# A minibinder against a halobacterial UspA domain

The binder covers a largely hydrophobic surface on a UspA domain-containing protein from Halobacteria, made up of an exposed strand edge and the neighboring helices and loops.

Target sequence: MSEIVFAIDDDEERVGRQVRTVAADLPMRTDDLSVTVLHVFSDNPTGASITQFQTARFAEEELEAAGIDVELVGRGGDPSTEIVGYADEAGADLICLAGRKRSPTGKALFGSVTQDIILTTELPVLIAGDERT

Starting 90-residue binder: ENKISSSKLKKALSYLQSLAKNNVSASDFIKALAALARFGLVLIVINGKFTLEVANDDDDDDDDDDYDEFKIEAAQKFAKAIKELIEEEQ

Here is the predicted structure of the unmutated complex.
């Protein structure tokens, strides 16, 4: 059983790219795959529920429709710290993020949270990219 | 001169994409992705198209030629490692 952590935000198109990448685009069987959909609430919301987070519910519905086991997890705090920390605690095998494909200078351009995760984690990182640039 | 060709980078990417033809599990595919991290690479996927990028994008060096050469070398090492793993399972 392999576990992938989807670190998600509130943008349904970005989350949809993460779902499509793992459920359809990667050349692998998914029958032994579970996905944890993780969002980090940056303002440390008291009483907030991941089940009320719309893009988490969207990802859950789409992944379950593809026959993939899903768990929803909410954390509070610094996004990169909490994402890497959760993945380590859970024994996850891969972190999946959404991101851009390429900068105008030819180097990969990642947001600060994405880059922090890539440089901090010992896990492989998969980027569900954006063609719009 | 040492010409590191785009055909070697394409071979590295095609080995990754060919894992589906071997009916691989998610576990085996993720192990292949773990090798990317060892070589300082990140996989970006858009509509089934694979792109390899260098993980460290915050270097203040302005030497873009070295960046491309490093990326090609890392992709070649990745492709060799994956090819050897596939051949071991025969």
């Amino acid at each position: 059983m392999s576990e992938i952590v989807f670190a998600i935000d509130d943008d349904e198109e970005r989350v949809g790219r993460q779902v499509r990448t793992v459920a359809a685009d990667l050349p692998m069987r998914t029958d032994d795959l579970s996905v944890t959909v993780l969002h980090v609430f940056s303002d440390n919301p008291t009483g907030a529920s991941i089940t009320q987070f719309q893009t988490a519910r969207f990802a859950e519905e789409e992944l379950e429709a593809a026959g993939i086991d899903v768990e929803l997890v909410g954390r509070g705090g610094d996004p990169s710290t909490e994402i890497v920390g959760y993945a380590d605690e859970a024994g996850a095998d891969l972190i999946c993020l959404a991101g851009r494909k390429r900068s105008p200078t030819g180097k990969a351009l990642f947001g600060s949270v994405t880059q922090d995760i890539i440089l901090t984690t010992e896990l492989p990182v998969l980027i569900a990219g954006d063609e719009r640039t | 001169e040492n010409k590191i060709s785009s055909s070697k980078l394409k071979k590295a990417l095609s080995y990754l994409q060919s894992l589906a033809k071997n009916n691989v599990s998610a576990s085996d595919f993720i192990k292949a992705l773990a090798a990317l991290a060892r070589f300082g690479l990140v996989l970006i996927v858009i509509n089934g198209k694979f792109t390899l990028e260098v993980a460290n994008d915050d270097d203040d060096d302005d030497d873009d030629d070295d960046y491309d050469e490093f990326k090609i070398e890392a992709a070649q090492k990745f492709a060799k490692a994956i090819k050897e793993l596939i051949e071991e399972e025969q």

Binder strand 1 pairs with the backbone of target I127 and G129. Binder helix 2 lies across target L26, P27, M28, L94 and P124, and the loop leading into it hydrogen-bonds to target R29.

All structures and outcomes here are computed, and no affinity is measured. Each variant is built on and compared with the reference, the best design up to that point.

## Helix 2, the loops and the periphery

Against the reference, the L33F variant is predicted to lose on affinity. Binder L33, in helix 2, rests against target L94 and P124. Phenylalanine keeps both and reaches target V125, which also gains a backbone hydrogen bond with binder L43. The added contacts do not explain the loss, though a rigid ring may fit here less comfortably than leucine.

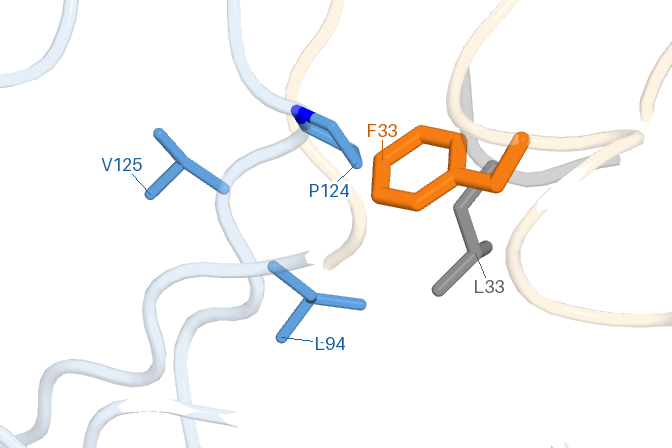
L33F beside target L94, P124 and V125, with the old side chain gray, the new one orange and target residues blue. Throughout, dashed lines are the polar contacts of just the one model drawn; the discussion ignores those that don't recur across predictions.

In terms of predicted binding, D58E is neither a gain nor a loss relative to the reference. The position lies in an acidic binder loop, and neither residue holds a lasting contact with the target. The edit keeps the charge and adds only a methylene. D58 stays.

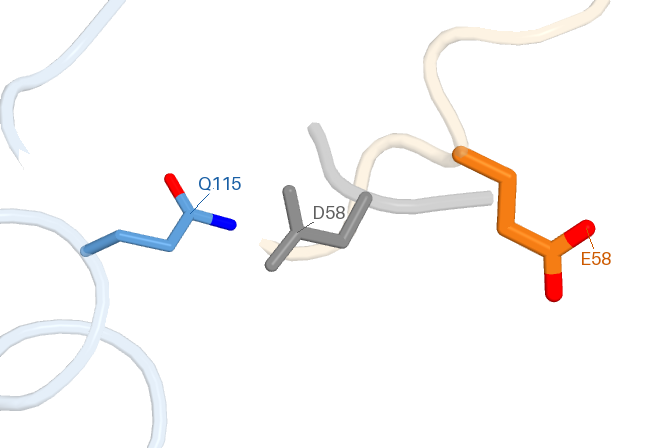
D58E, shown with target Q115.

The status of V24T is predicted affinity retained from the reference. This binder loop residue hydrogen-bonds to target R29 backbone to backbone, which threonine, similar in shape to valine, does equally well. V24 stays.

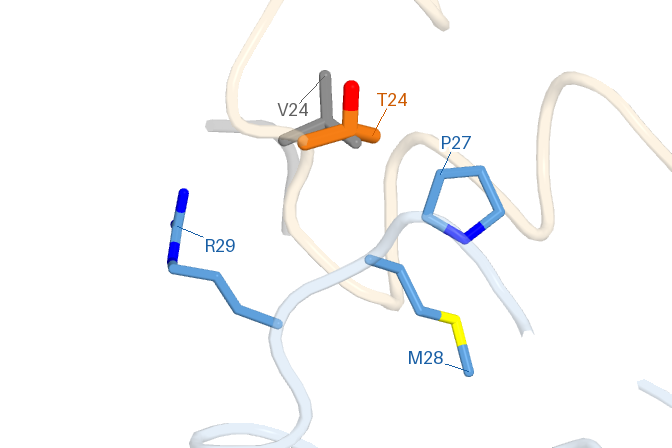
V24T with target P27, M28 and R29.

For variant K71E, predicted target affinity is similar to that of the reference. The edit reverses a charge in binder helix 3, but neither side chain engages the target consistently, which probably explains the indifference. It is not kept.

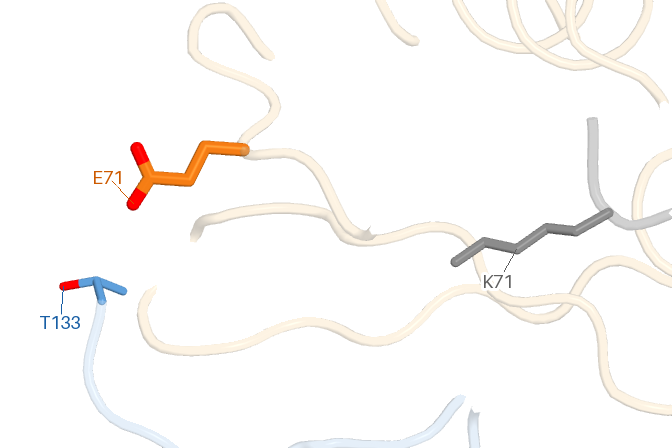
K71E and target T133, with the old binder laid onto the new pose.

Against the reference, the G48S variant loses on predicted affinity. Binder G48, in the turn between the strands, hydrogen-bonds through its backbone to target D25. Serine also bonds to D25, so the partner remains. The turn may instead favor backbone angles that glycine adopts more easily.

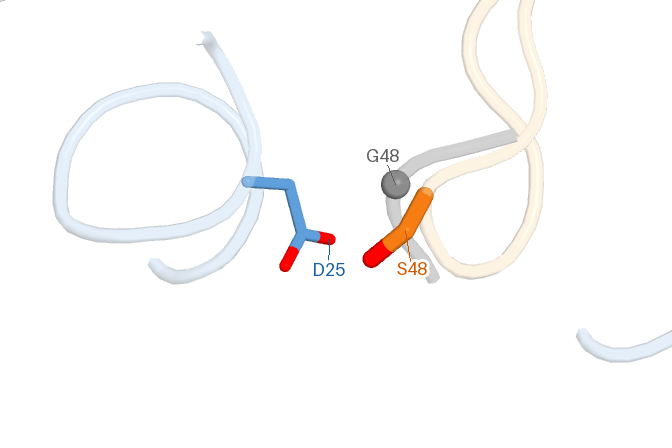
G48S next to target D25.

In terms of modelled binding, N47T/T51E is a step backward from the reference. Binder N47, in the same turn, hydrogen-bonds to target E131, whereas threonine only grazes E131 and D25. In binder strand 2, glutamate replaces a faint contact with target K101 by a salt bridge to target R102. Binder G48 also loses its bond to target D25, and binder I46 leaves target K101. The new salt bridge apparently cannot offset these changes, though neither edit can be blamed alone.

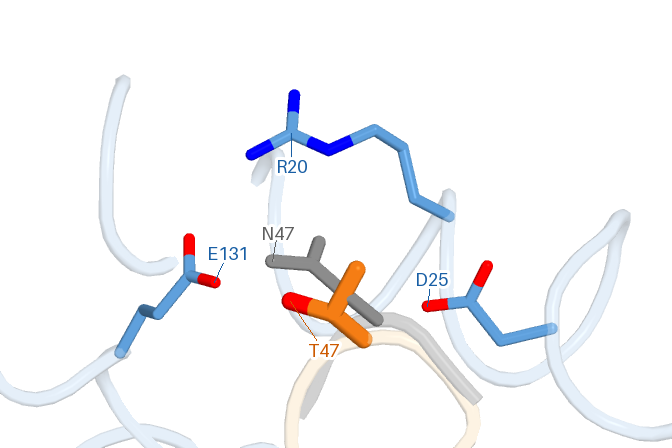
N47T with target R20, D25 and E131.

The status of A55H/D58E is predicted affinity diminished versus the reference. Binder A55, in the loop after strand 2, brushes target I118 and L119. Histidine settles against I118, but binder I46 and E53 lose their contacts with target K101 and A108, respectively. Binder E58 again has no regular partner. Since D58E alone is neutral, the histidine is the likelier cause, perhaps because its bulk shifts the neighboring strands.

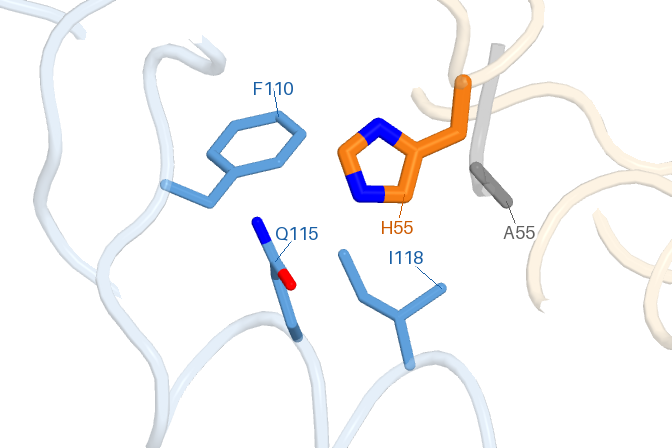
A55H with target F110, Q115 and I118.

For variant A26P/D64S, predicted target affinity is about level with the reference. Binder A26, at the start of helix 2, touches target M28 and L33 and shares a backbone hydrogen bond with target R29. Proline has no amide hydrogen and loses that bond, but its ring meets target M28, R29, D32 and L33. Binder V24 gains target P27, while binder I30 loses target I4. Position 64, in binder helix 3, has no lasting target contact either way. The changes may roughly cancel, and the starting design remains the reference.

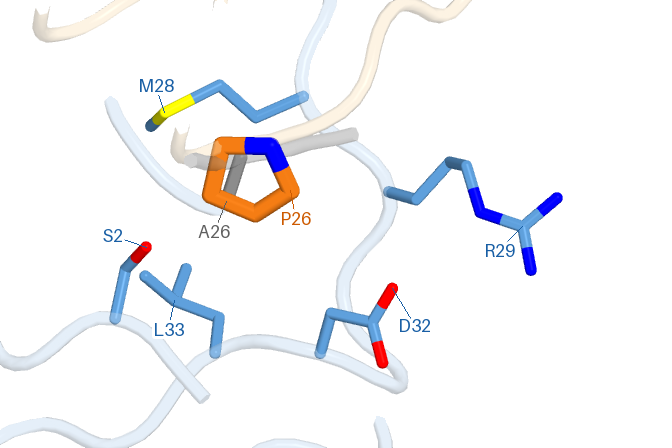
A26P among target S2, M28, R29, D32 and L33.

## Helix 1 and the face of helix 2

Against the reference, the L16A variant is predicted to win on affinity by a large margin. Binder L16, in helix 1, only skims target P27, and alanine has no persistent target contact. Binder A34 and I46 also lose their contacts with target P124 and K101, respectively. These changes do not account for the gain. One possibility is that the smaller side chain lets the binder's helices settle into a better arrangement. L16A is carried forward as the new reference.

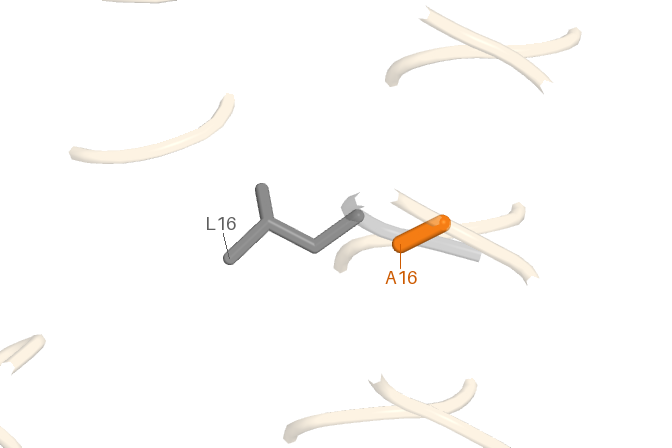
L16A, with no target residue close enough to be drawn.

In terms of predicted binding, K21H/F29E is a long step backward from the reference. Binder K21, in helix 1, lightly touches target P27, while binder F29, in helix 2, covers target L26, P27 and M28. The variant cannot be placed reliably on the target, so its contacts are unknown. Putting a carboxylate on a hydrophobic patch is a plausible cause, although K21H may contribute.

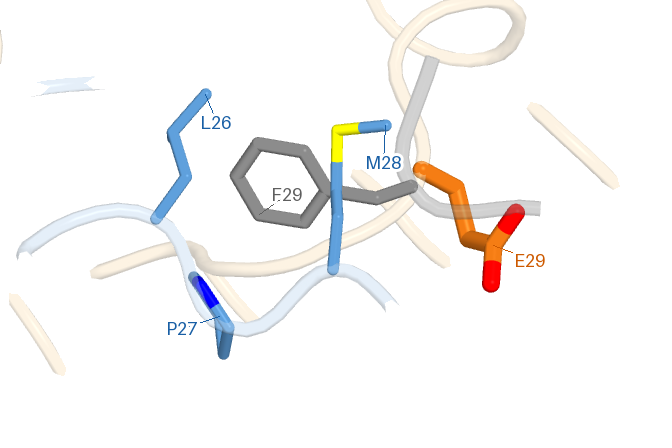
F29E with target L26, P27 and M28.

The status of S25K/A26R is predicted affinity sharply diminished versus the reference. Binder S25, just before helix 2, grazes target M28, R29 and D32. In this reference, binder A26 has a backbone hydrogen bond to target D32 as well as its earlier contacts. No dependable bound arrangement emerges for the variant. Two long, positive side chains might crowd this junction or repel target R29, but their effects are not separated.

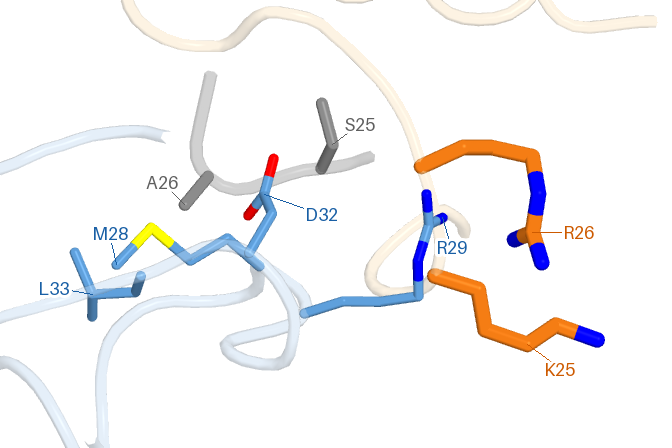
A26R and S25K with target M28, R29, D32 and L33, the variant laid onto the earlier design's pose.

For variant A26L/F50Y, predicted target affinity is far lower than for the reference. Leucine keeps target M28 and the backbone bond to R29, and it reaches target I4, but gives up target L33 and D32. In binder strand 2, F50 touches target L26 and P27, whereas tyrosine retains only L26. Binder N23 gains contact with target R29, but binder S27 loses its bond to target S2 and binder L33 leaves target L94. The pattern suggests a displaced helix 2, to which either larger side chain could contribute.

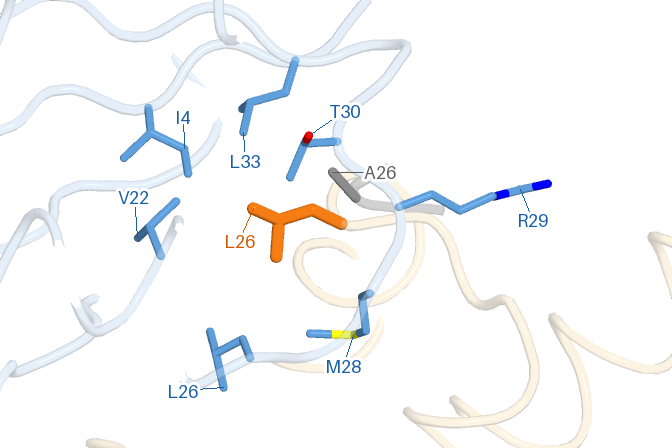
A26L with target I4, V22, L26, M28, R29, T30 and L33.

Against the reference, the L33V/A55D variant loses heavily on predicted affinity. Valine keeps binder position 33 on target L94, and both it and binder A34 pick up target P124. Aspartate turns the light contacts of binder A55 with target F110, Q115, I118 and L119 into a closer one with I118. Binder A26 loses target M28 and its bond to D32. Valine is a poorer helix former than leucine, and aspartate brings charge against a hydrophobic side chain, so either could be costly.

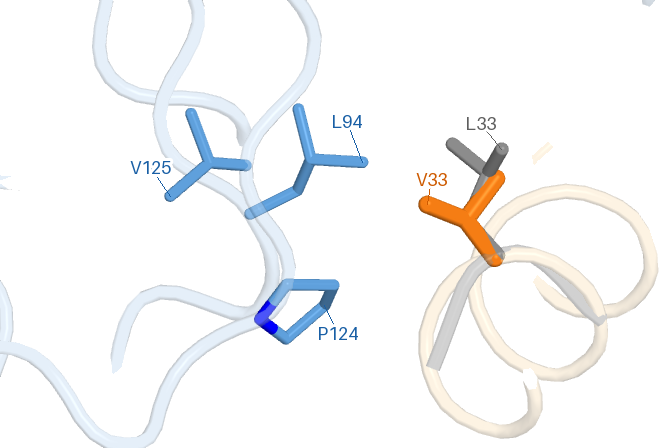
L33V with target L94, P124 and V125.

In terms of modelled binding, A26N/I30Q falls far behind the reference. Asparagine hydrogen-bonds to the backbone of target R29 and D32 but leaves target L33. Binder I30, in helix 2, sits against target I4, D93 and L94. Glutamine keeps D93, touches target M28 and bonds to target S2, but abandons both hydrophobic partners. Although binder L33 gains target P124, binder N23 and V24 lose their backbone bonds to target R29, and V24 leaves M28. The new polar contacts seem a poor exchange for that packing and loop pairing.

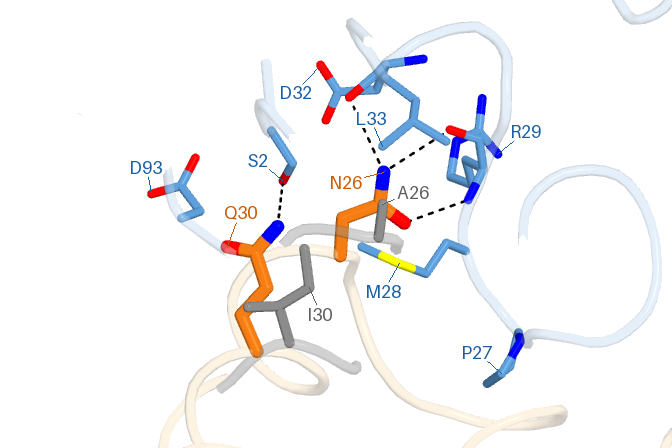
A26N and I30Q with target S2, P27, M28, R29, D32, L33 and D93.

## The target's P27–R29 loop and the binder's strands

The status of A20M/N23D is predicted affinity improved over the reference. In binder helix 1, A20 touches only target P27, while methionine spans P27 and M28. In the following binder loop, aspartate keeps the backbone bond of N23 to target R29, lies against that arginine and forms a salt bridge with it. Binder L33 gains target P124, binder V42 gains target V125, and binder S27 now bonds to target S2 through its side chain instead of its backbone. Binder V24 and A26 lose target M28 and D32, respectively. Both edits suit their partners chemically, so the credit cannot be divided. They join L16A in the new reference.

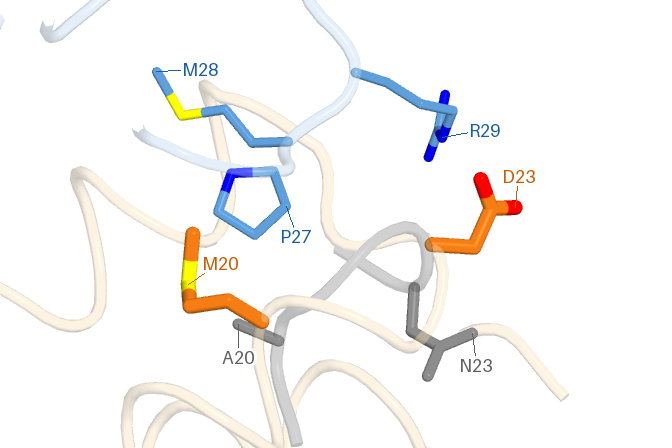
A20M and N23D with target P27, M28 and R29.

For variant V24P, predicted target affinity is much lower than for the reference. The backbone bond to target R29 survives, but binder M20 comes off target P27 and M28, and binder S27 loses its bond to target S2. Binder F50 and I86 now touch target P27, and binder A34 meets target P124. Because threonine is tolerated here in the starting design, the likely problem is proline's restricted backbone reshaping the loop.

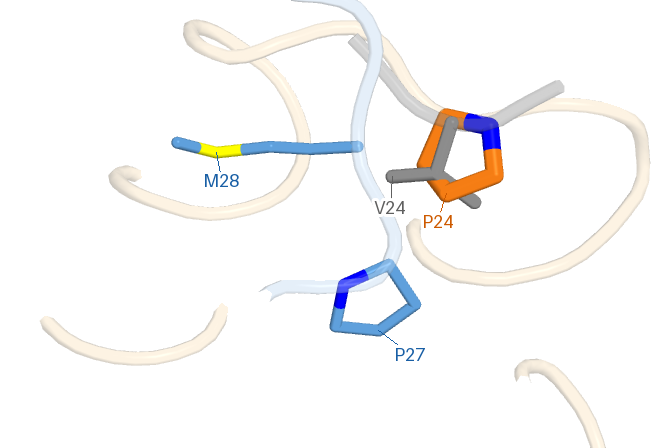
V24P beside target P27 and M28.

Against the reference, the A26K/L43N variant is predicted to lose badly on affinity. Lysine replaces the small binder residue lodged against target M28 and L33. Asparagine replaces binder L43, which rests on target L126 and pairs with the backbone of I127. The modelled placement is too uncertain to assign new contacts. Both edits put polar groups at hydrophobic contacts, and either might disrupt docking.

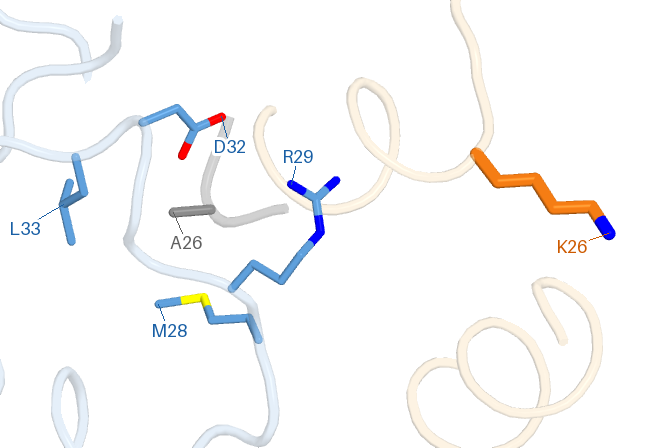
A26K with target M28, R29, D32 and L33, the variant laid onto the earlier design's pose.

In terms of predicted binding, N47G is on a par with the reference. In this background, binder N47 only brushes target R20 and D25, and glycine is similarly marginal near target D25 and E131. There seems to be little side-chain interaction to lose. N47 stays.

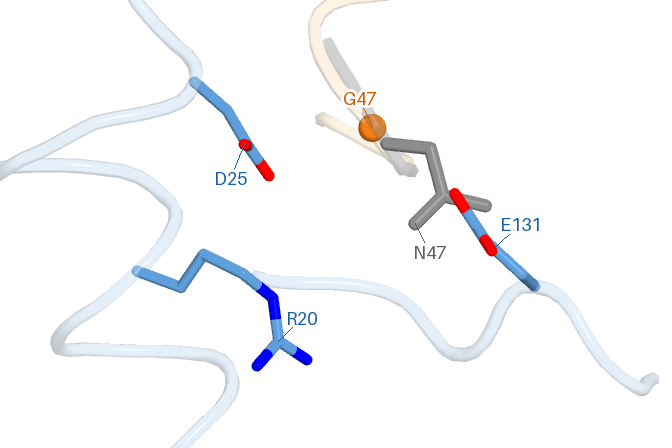
N47G with target R20, D25 and E131.

The status of F29M is predicted affinity greatly diminished versus the reference. Methionine still touches target L26 and M28, as binder F29 does. However, binder M20 and A26 both lose target M28, and binder D23 loses its salt bridge to target R29. The broad, rigid ring may brace this whole cluster in a way that a flexible chain cannot. F29 stays.

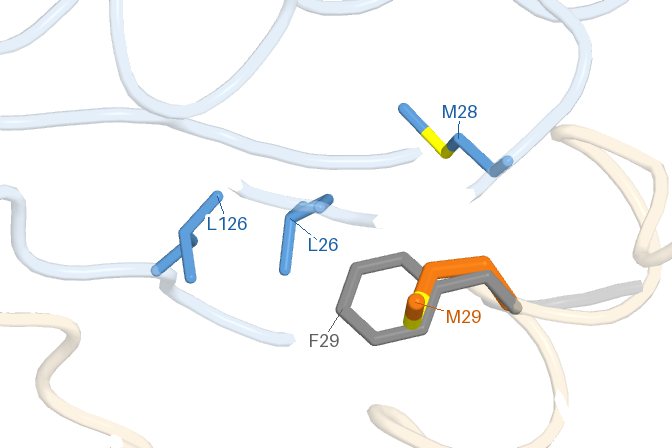
F29M with target L26, M28 and L126.

## The interface as a whole

The best design is L16A/A20M/N23D, predicted to bind far better than the starting design and with a confidently modelled interface.

Final sequence: ENKISSSKLKKALSYAQSLMKNDVSASDFIKALAALARFGLVLIVINGKFTLEVANDDDDDDDDDDYDEFKIEAAQKFAKAIKELIEEEQ

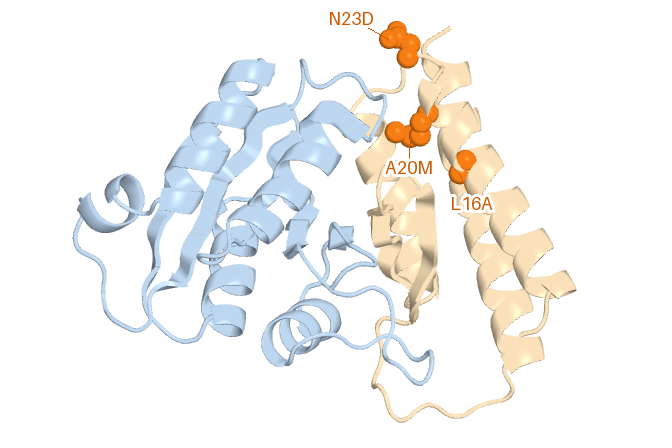
The final complex, with the target pale blue, the binder pale orange and the side chains that differ from the start as orange spheres.

The predictions favor a hydrophobic helix face beside a paired strand. On helix 2, they favor aromatic F29 over target L26 and M28, aliphatic I30 against target I4 and L94, and leucine at binder 33 against target L94 and P124. Binder V42 to I46 supply hydrophobic side chains along the target's strand edge, with L43 and V45 making the backbone bonds. This pairing is little tested.

Around target P27 to R29, the favored combination is methionine at binder 20 and aspartate at 23, with a small alanine at 16 whose benefit seems indirect. Binder 26 appears to need a compact residue: the proline variant ties, while those with arginine, leucine, asparagine or lysine all fare much worse, always alongside a second edit. Glycine is preferred to serine at binder 48, and the edits at binder 47 to glycine, 58 and 71 are neutral on their own. Binder E53, D61 and E89 form modelled salt bridges with target R102, K107 and R29, respectively, though their value is untested.

The predictions argue against proline at binder 24, replacing the ring at 29, adding bulk at 33 and, more tentatively, placing polar or charged side chains at 30, 43 or 55. An added contact is expected to help only if the surrounding packing and backbone pairing hold.